Designing a minibinder against SecA

The target is SecA, the motor subunit of the bacterial preprotein translocase, here from Xanthomonadaceae and possibly just one domain of it. The site spans helices and loops where hydrophobic side chains lie among charged, mostly acidic ones.

Target sequence: MDAISLEDLALLDVLHRIDQGIELVHGDGVIRQRMVESGLIEDDADGLRLTTAGIELCKSLQHRVAADAQAEKILQQRAVAEADANGAQAAAASG

Starting binder, 64 residues: SSRLEELVEIYVRGLVVAARLGKKVDEELFRRAARQVAEKAGEPSPEGVEEAYRMLVERYRAAQ

This is the structural model for those sequences.
Amino acid sequence: MDAISLEDLALLDVLHRIDQGIELVHGDGVIRQRMVESGLIEDDADGLRLTTAGIELCKSLQHRVAADAQAEKILQQRAVAEADANGAQAAAASG
Amino acid sequence: SSRLEELVEIYVRGLVVAARLGKKVDEELFRRAARQVAEKAGEPSPEGVEEAYRMLVERYRAAQ
Repeated sequence: MDAISLEDLALLDVLHRIDQGIELVHGDGVIRQRMVESGLIEDDADGLRLTTAGIELCKSLQHRVAADAQAEKILQQRAVAEADANGAQAAAASG
Repeated sequence: SSRLEELVEIYVRGLVVAARLGKKVDEELFRRAARQVAEKAGEPSPEGVEEAYRMLVERYRAAQ
């Protein structure tokens, strides 16, 4: 599974804010236009909302964030276990 | 450029989210982000990367 990028995290933040009805800080057309063109959001008289694709992407990104966090935790646990084993082995060898 | 500023804003948002998620936001991450921003802004030179880096650090600190 690929590591989640900073752009993906930014996209997740924007999707999440729209889903919760929080106004975007940026009135900038770049992010908004890209999301409209990609079919992730709709902009109508009532404001911005997620499309079905936008909702699915938001959930997928949240899942990737959680999976990435779990993978990092497992790697940290393995590194600690390996360091403990190496230290114990080194102590036994010297002792 | 206004393109550089837009990209910096996007990447700062990503960095803030990464920090909230408990990821290590360190010098290596800032440098990696700076290279990506500079490349996407069309200024991949060492000077462009350094400018992107300064902007990212400054605006990240301001967003804290």

All structures and binding outcomes here are computed predictions, with no assay behind them. Each variant carries several edits to the binder and is compared with the parent, the best design so far.

Do E6D, Y11F and L29R make the binder bind better? Yes, predicted binding goes up. On helix 1, D6 still meets target V30, and F11 keeps target L6 and E7 without the tyrosine hydroxyl. R29 on helix 2 has no steady partner, but binder E9 and I10 gain contacts, suggesting that helix 1 sits more snugly. This variant becomes the parent.

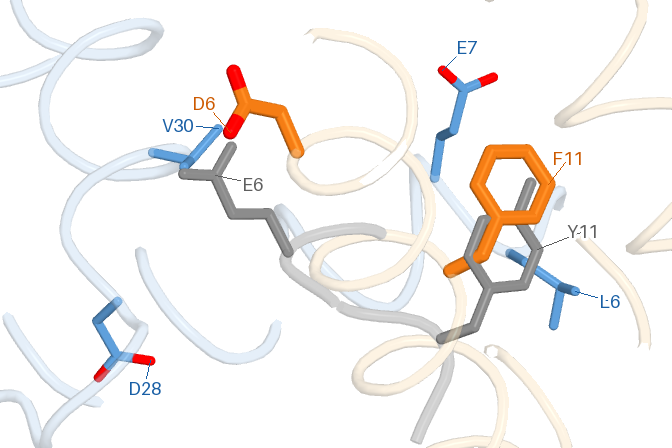
Y11F and E6D, with old side chains gray, new ones orange, and target L6, E7, D28 and V30 blue. Here and below, any dashes link polar atoms that lie close in one sampled model; the text goes by what most predictions agree on, which may be fewer bonds.

Do D6I, E9L and K23H improve the fit at the interface? No, predicted binding worsens greatly. In the parent, loop residue K23 forms salt bridges with target D68 and E72, and E9 hydrogen-bonds to the backbone of target D28. Mostly neutral histidine and nonpolar leucine probably cannot replace these interactions, though the variant cannot be placed reliably.

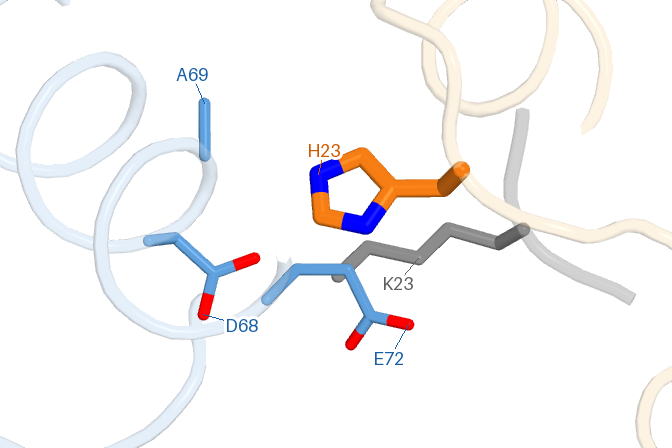
K23H beside target D68, A69 and E72.

Do R13Q and K23Y leave binding intact? No, they severely impair predicted binding. R13 on helix 1 pairs with target D13 and D28, whereas glutamine offers only hydrogen bonds. Y23 likewise trades its salt bridges for packing and a hydrogen bond to target D68. These acidic patches appear to prefer positive partners.

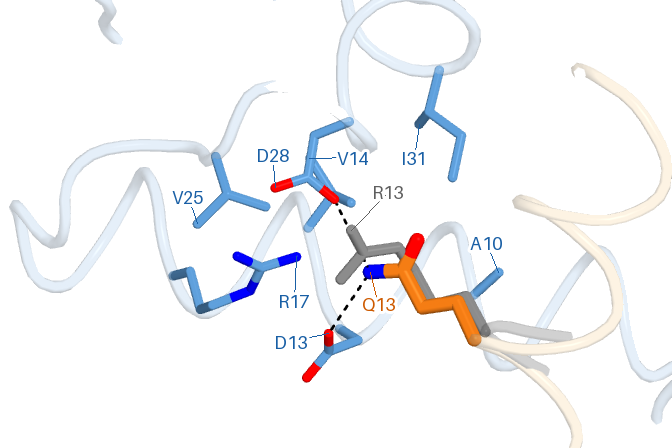
R13Q among target A10, D13, R17 and D28.

Would D6V and E9Y compromise the binder's hold? Yes, it is expected to weaken. V6 still touches target V30, and Y9 hydrogen-bonds to target D28. However, binder I10 loses target V30 and R34, so the bulky ring may be nudging helix 1 aside.

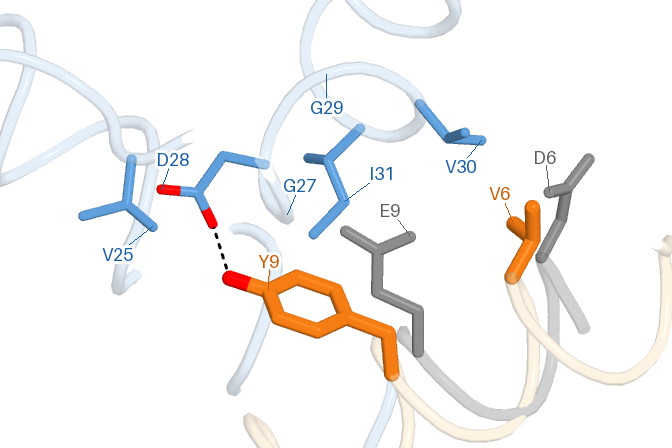
E9Y and D6V near target G27, D28, V30 and I31.

Does the binder bind better with E9D, R13P and V17Q? No, it is predicted to bind far worse, and no dependable complex emerges. Proline removes the charge that pairs with target D13 and D28 and probably distorts helix 1. Glutamine puts a polar group where valine rests against target L9.

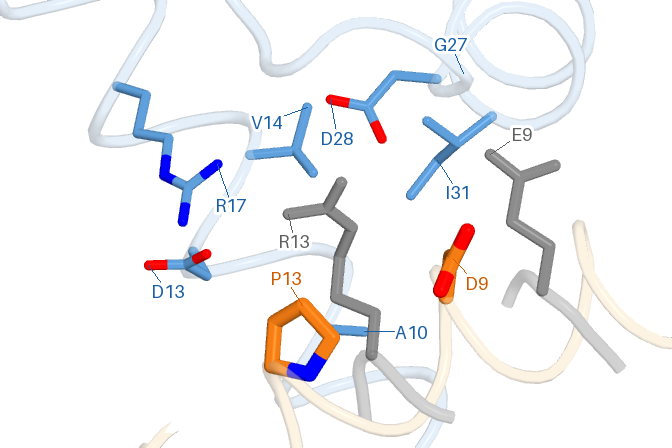
R13P and E9D with target D13, G27 and D28.

Do E9D and R13Y improve complementarity? No, computed binding worsens. The shorter D9 loses the hydrogen bond to the backbone of target D28. Y13 lies against target A10, V14 and I31, but ample packing apparently cannot make up for the missing salt bridges.

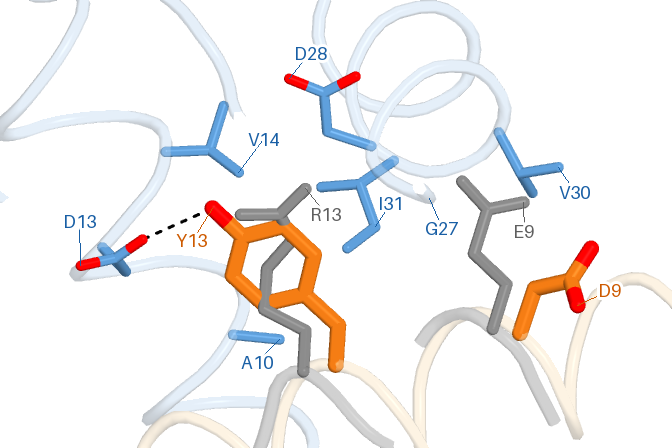
R13Y and E9D near target D13, V14, D28 and V30.

Is binding preserved with R13K and L15A? Yes, and it is predicted to improve. K13 keeps target A10 and the salt bridge to D28, while A15 on helix 1 largely withdraws from target L6. Binder R29 now hydrogen-bonds to the backbone of target I4. The edited positions lose contacts, but smaller side chains may let the binder settle differently. Both edits carry forward.

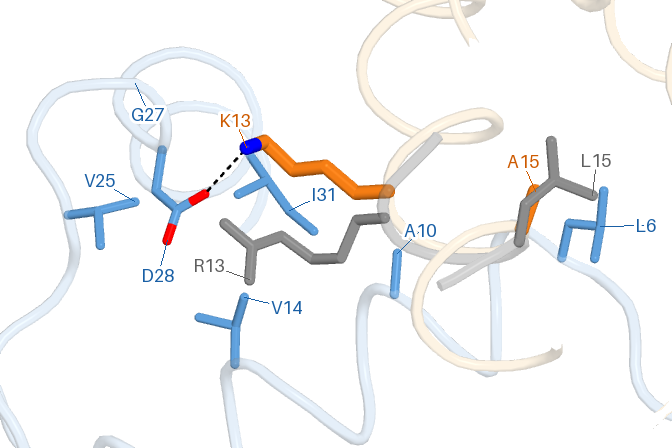
R13K and L15A with target L6, A10 and D28.

Would I10Y and K13V loosen the hold? Yes, the predicted loss is large, and the binder's placement becomes uncertain. I10 on helix 1 nestles among target E7, V30, I31 and R34, where tyrosine may be too big. Valine also cannot form the salt bridge to target D28.

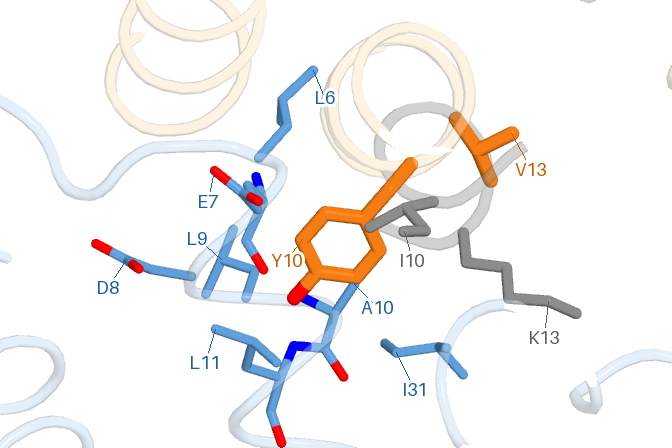
I10Y and K13V overlaid on the parent's pose, near target E7, A10 and I31.

Do V17M and R29F strengthen binding? No, predicted binding drops. M17 still meets target L9 and D13, but binder R20 loses its salt bridge to that aspartate. F29 keeps target L6 yet cannot hydrogen-bond to the I4 backbone. Either polar loss could matter.

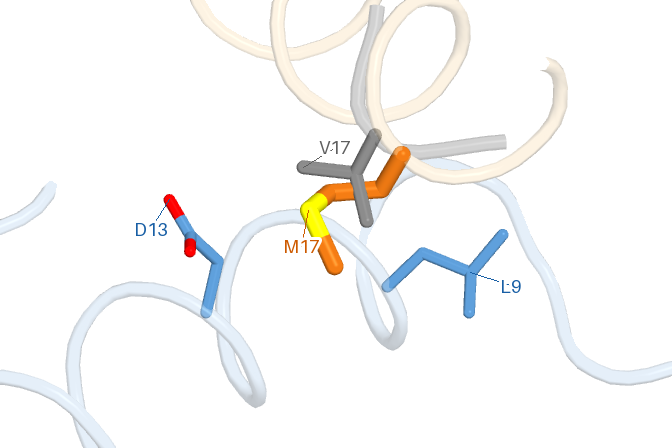
V17M against target L9 and D13.

Is the fit better with K13N and A18W? No, modelled binding is far worse, with no trustworthy arrangement of the pair. Asparagine lacks the charge to pair with target D28. A18 on helix 1 just grazes target L6 and L9, and there may be no room for tryptophan.

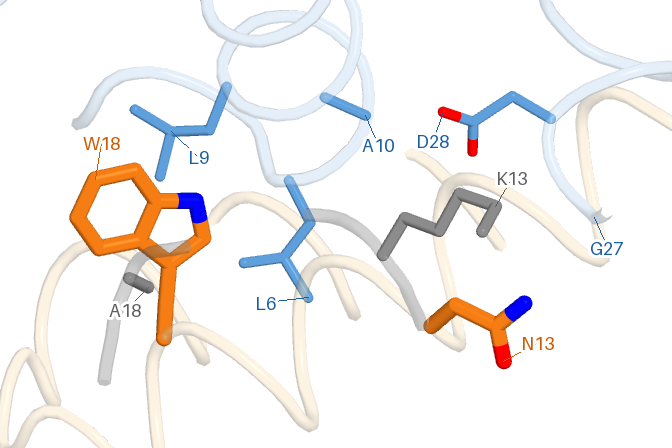
K13N and A18W overlaid on the parent's pose, near target L6, L9 and D28.

Do V17M and Q36H leave binding intact? No, predicted binding falls sharply. M17 retains target L9 and D13, and H36 on helix 2 gives up only a faint touch on target S5. Binder E9 loses target V30 and binder I10 loses target E7, hinting at a shifted helix, but the contacts hardly explain so large a fall.

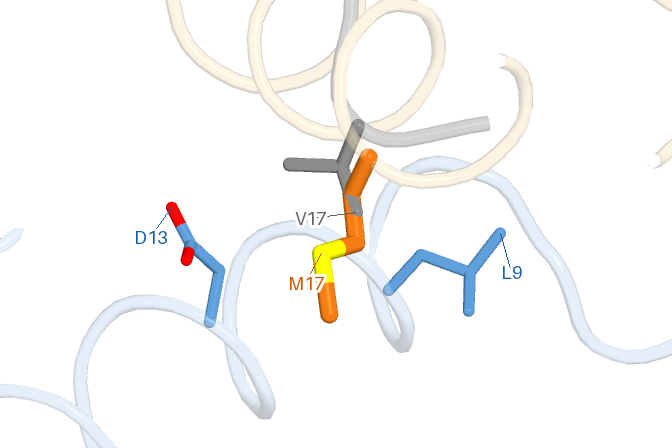
V17M beside target L9 and D13.

Would E9V and I10T compromise the hold? Unlikely; it is predicted to stay about the same. Both positions let go of target V30, but threonine, branched like isoleucine, keeps target E7 and I31 and hydrogen-bonds to R34. Binder K23 also regains target E72. Gains and losses seem to cancel, and the parent stays.

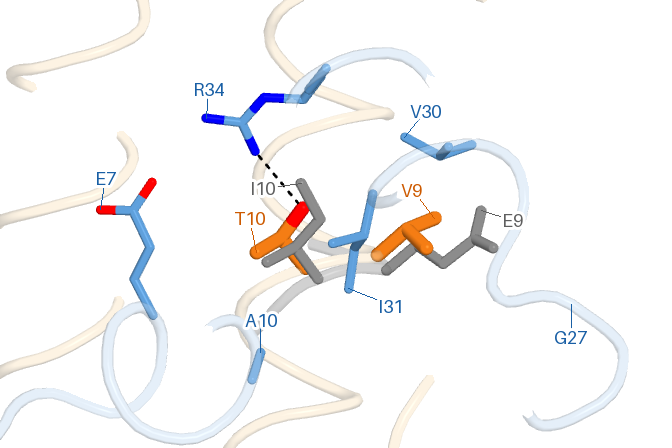
I10T and E9V among target E7, V30, I31 and R34.

Do V12A and A18G make the binder bind better? Yes, computed binding rises. Position 12 on helix 1 has no steady partner before or after, and G18 only brushes target L9. The gains lie elsewhere: binder K23 reaches target L9, and binder R29 forms a salt bridge with target D2. Less bulk may allow a closer approach. This variant becomes the parent.

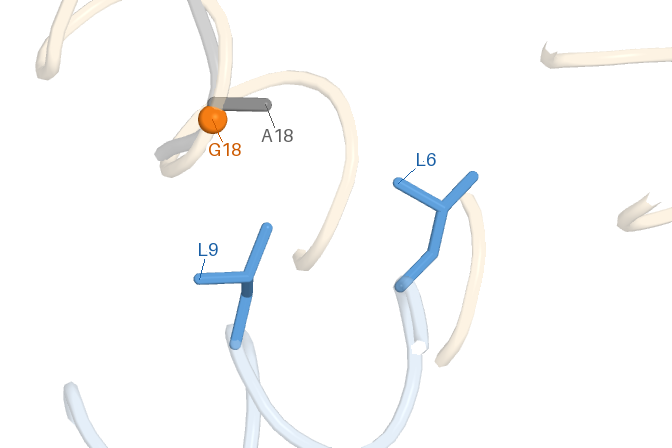
A18G near target L6 and L9.

Do L7P, L21M and R32M improve complementarity? No, predicted binding worsens. M21 reaches target V65, but M32 on helix 2 loses the salt bridge to target D2. Proline may also disturb helix 1, where I10 loses target R34 and F11 loses target L6.

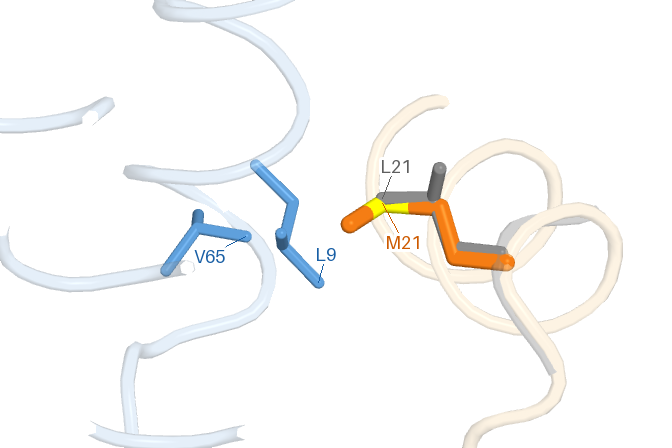
L21M with target L9 and V65.

Is binding preserved with K13F and L21R? No, it is predicted to suffer badly. In this parent, K13 pairs with both target D13 and D28; phenylalanine keeps some packing but neither salt bridge. Position 21 on helix 1 makes only glancing contact either way, so the lost lysine is the likelier cause.

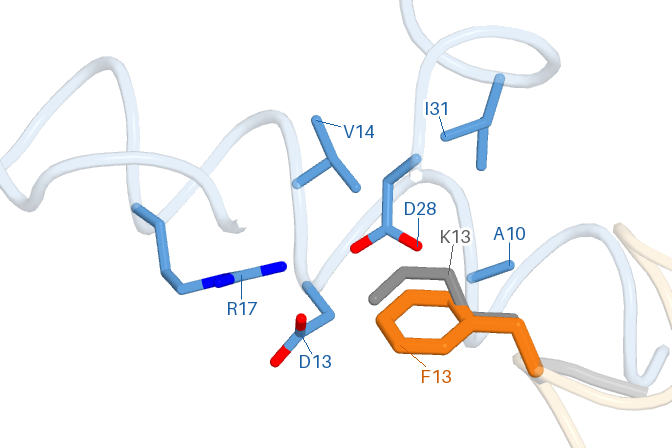
K13F among target A10, D13 and D28.

Would V17L and R32Y weaken the hold? Yes, the modelled hold is much weaker. L17 loses target L9 despite being larger, suggesting that shape matters here as well as hydrophobicity. Y32 gives up the salt bridge to target D2, and binder I10, F11 and K13 each lose some packing.

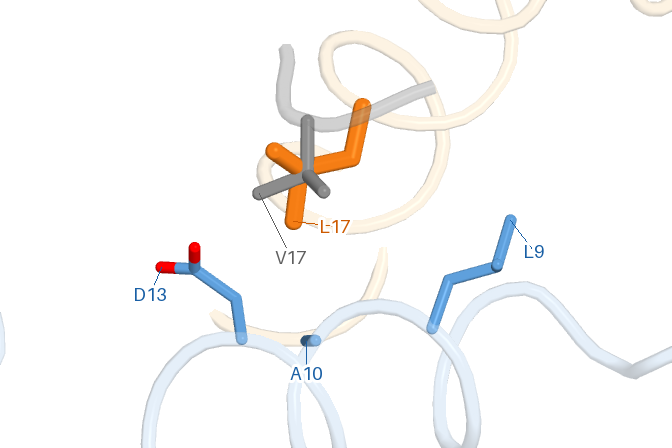
V17L beside target L9, A10 and D13.

Does binding go up with I10Q and R32D? No, it is predicted to drop steeply. Q10 hydrogen-bonds to target R34 but leaves the hydrophobic pair V30 and I31. D32 no longer contacts target D2, whose like charge probably repels it.

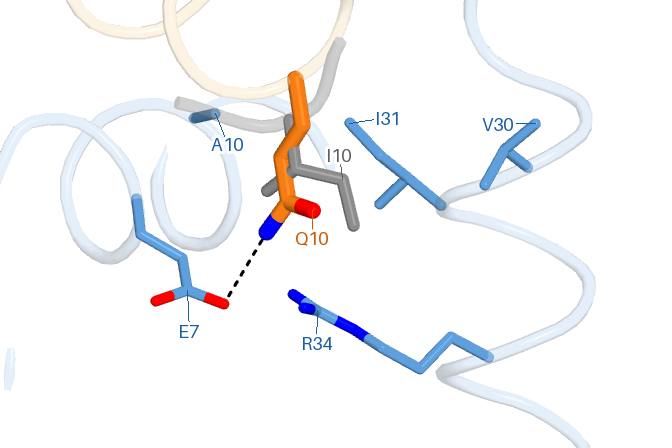
I10Q among target E7, V30, I31 and R34.

Do D6N and K13L improve the fit? No, computed binding is far worse. N6 still rests on target V30, whereas L13 keeps only target A10 and loses the salt bridges to D13 and D28. The missing positive charge is again the likelier explanation.

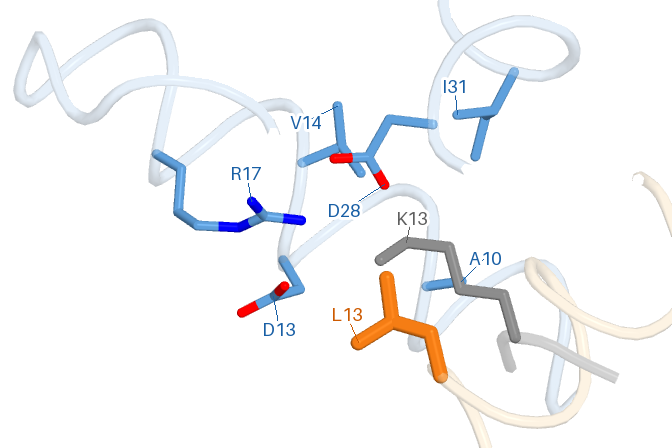
K13L near target A10, D13 and D28.

The best design overall carries E6D, Y11F, V12A, R13K, L15A, A18G and L29R, and is predicted to bind far better than the start, with a confidently modelled interface.

Final sequence: SSRLEDLVEIFAKGAVVGARLGKKVDEERFRRAARQVAEKAGEPSPEGVEEAYRMLVERYRAAQ

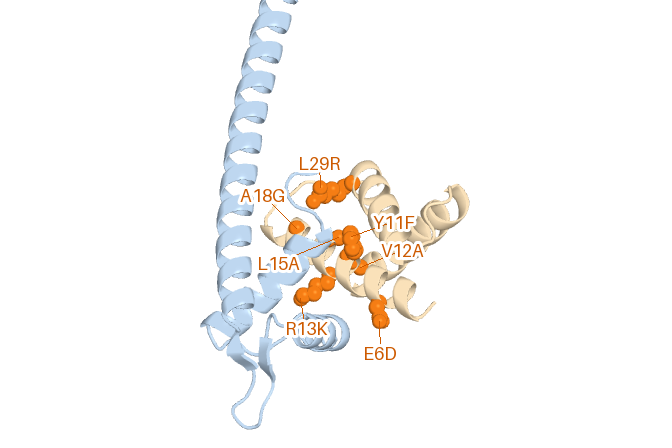
The final complex, with the target pale blue, the binder pale orange and side chains that differ from the start as orange spheres.

The predictions favor a binder that meets this target's acids with positive side chains, although the combined edits leave each position's share an inference. The clearest case is K13, between target D13 and D28: every variant with an uncharged residue there fares worse. Around it, binder K23 pairs with target D68, binder R29 and R32 with target D2, and binder K40 with target E7.

For packing along helix 1, the predictions favor a compact branched residue at position 10 against target V30 and I31, phenylalanine at 11 against target L6, valine at 17 against target L9, and small residues at 12, 15 and 18. They disfavor proline in helix 1, longer side chains at 10 and 17, a bulky ring at 18, and loss of the positive charge at 13, 23, 29 or 32.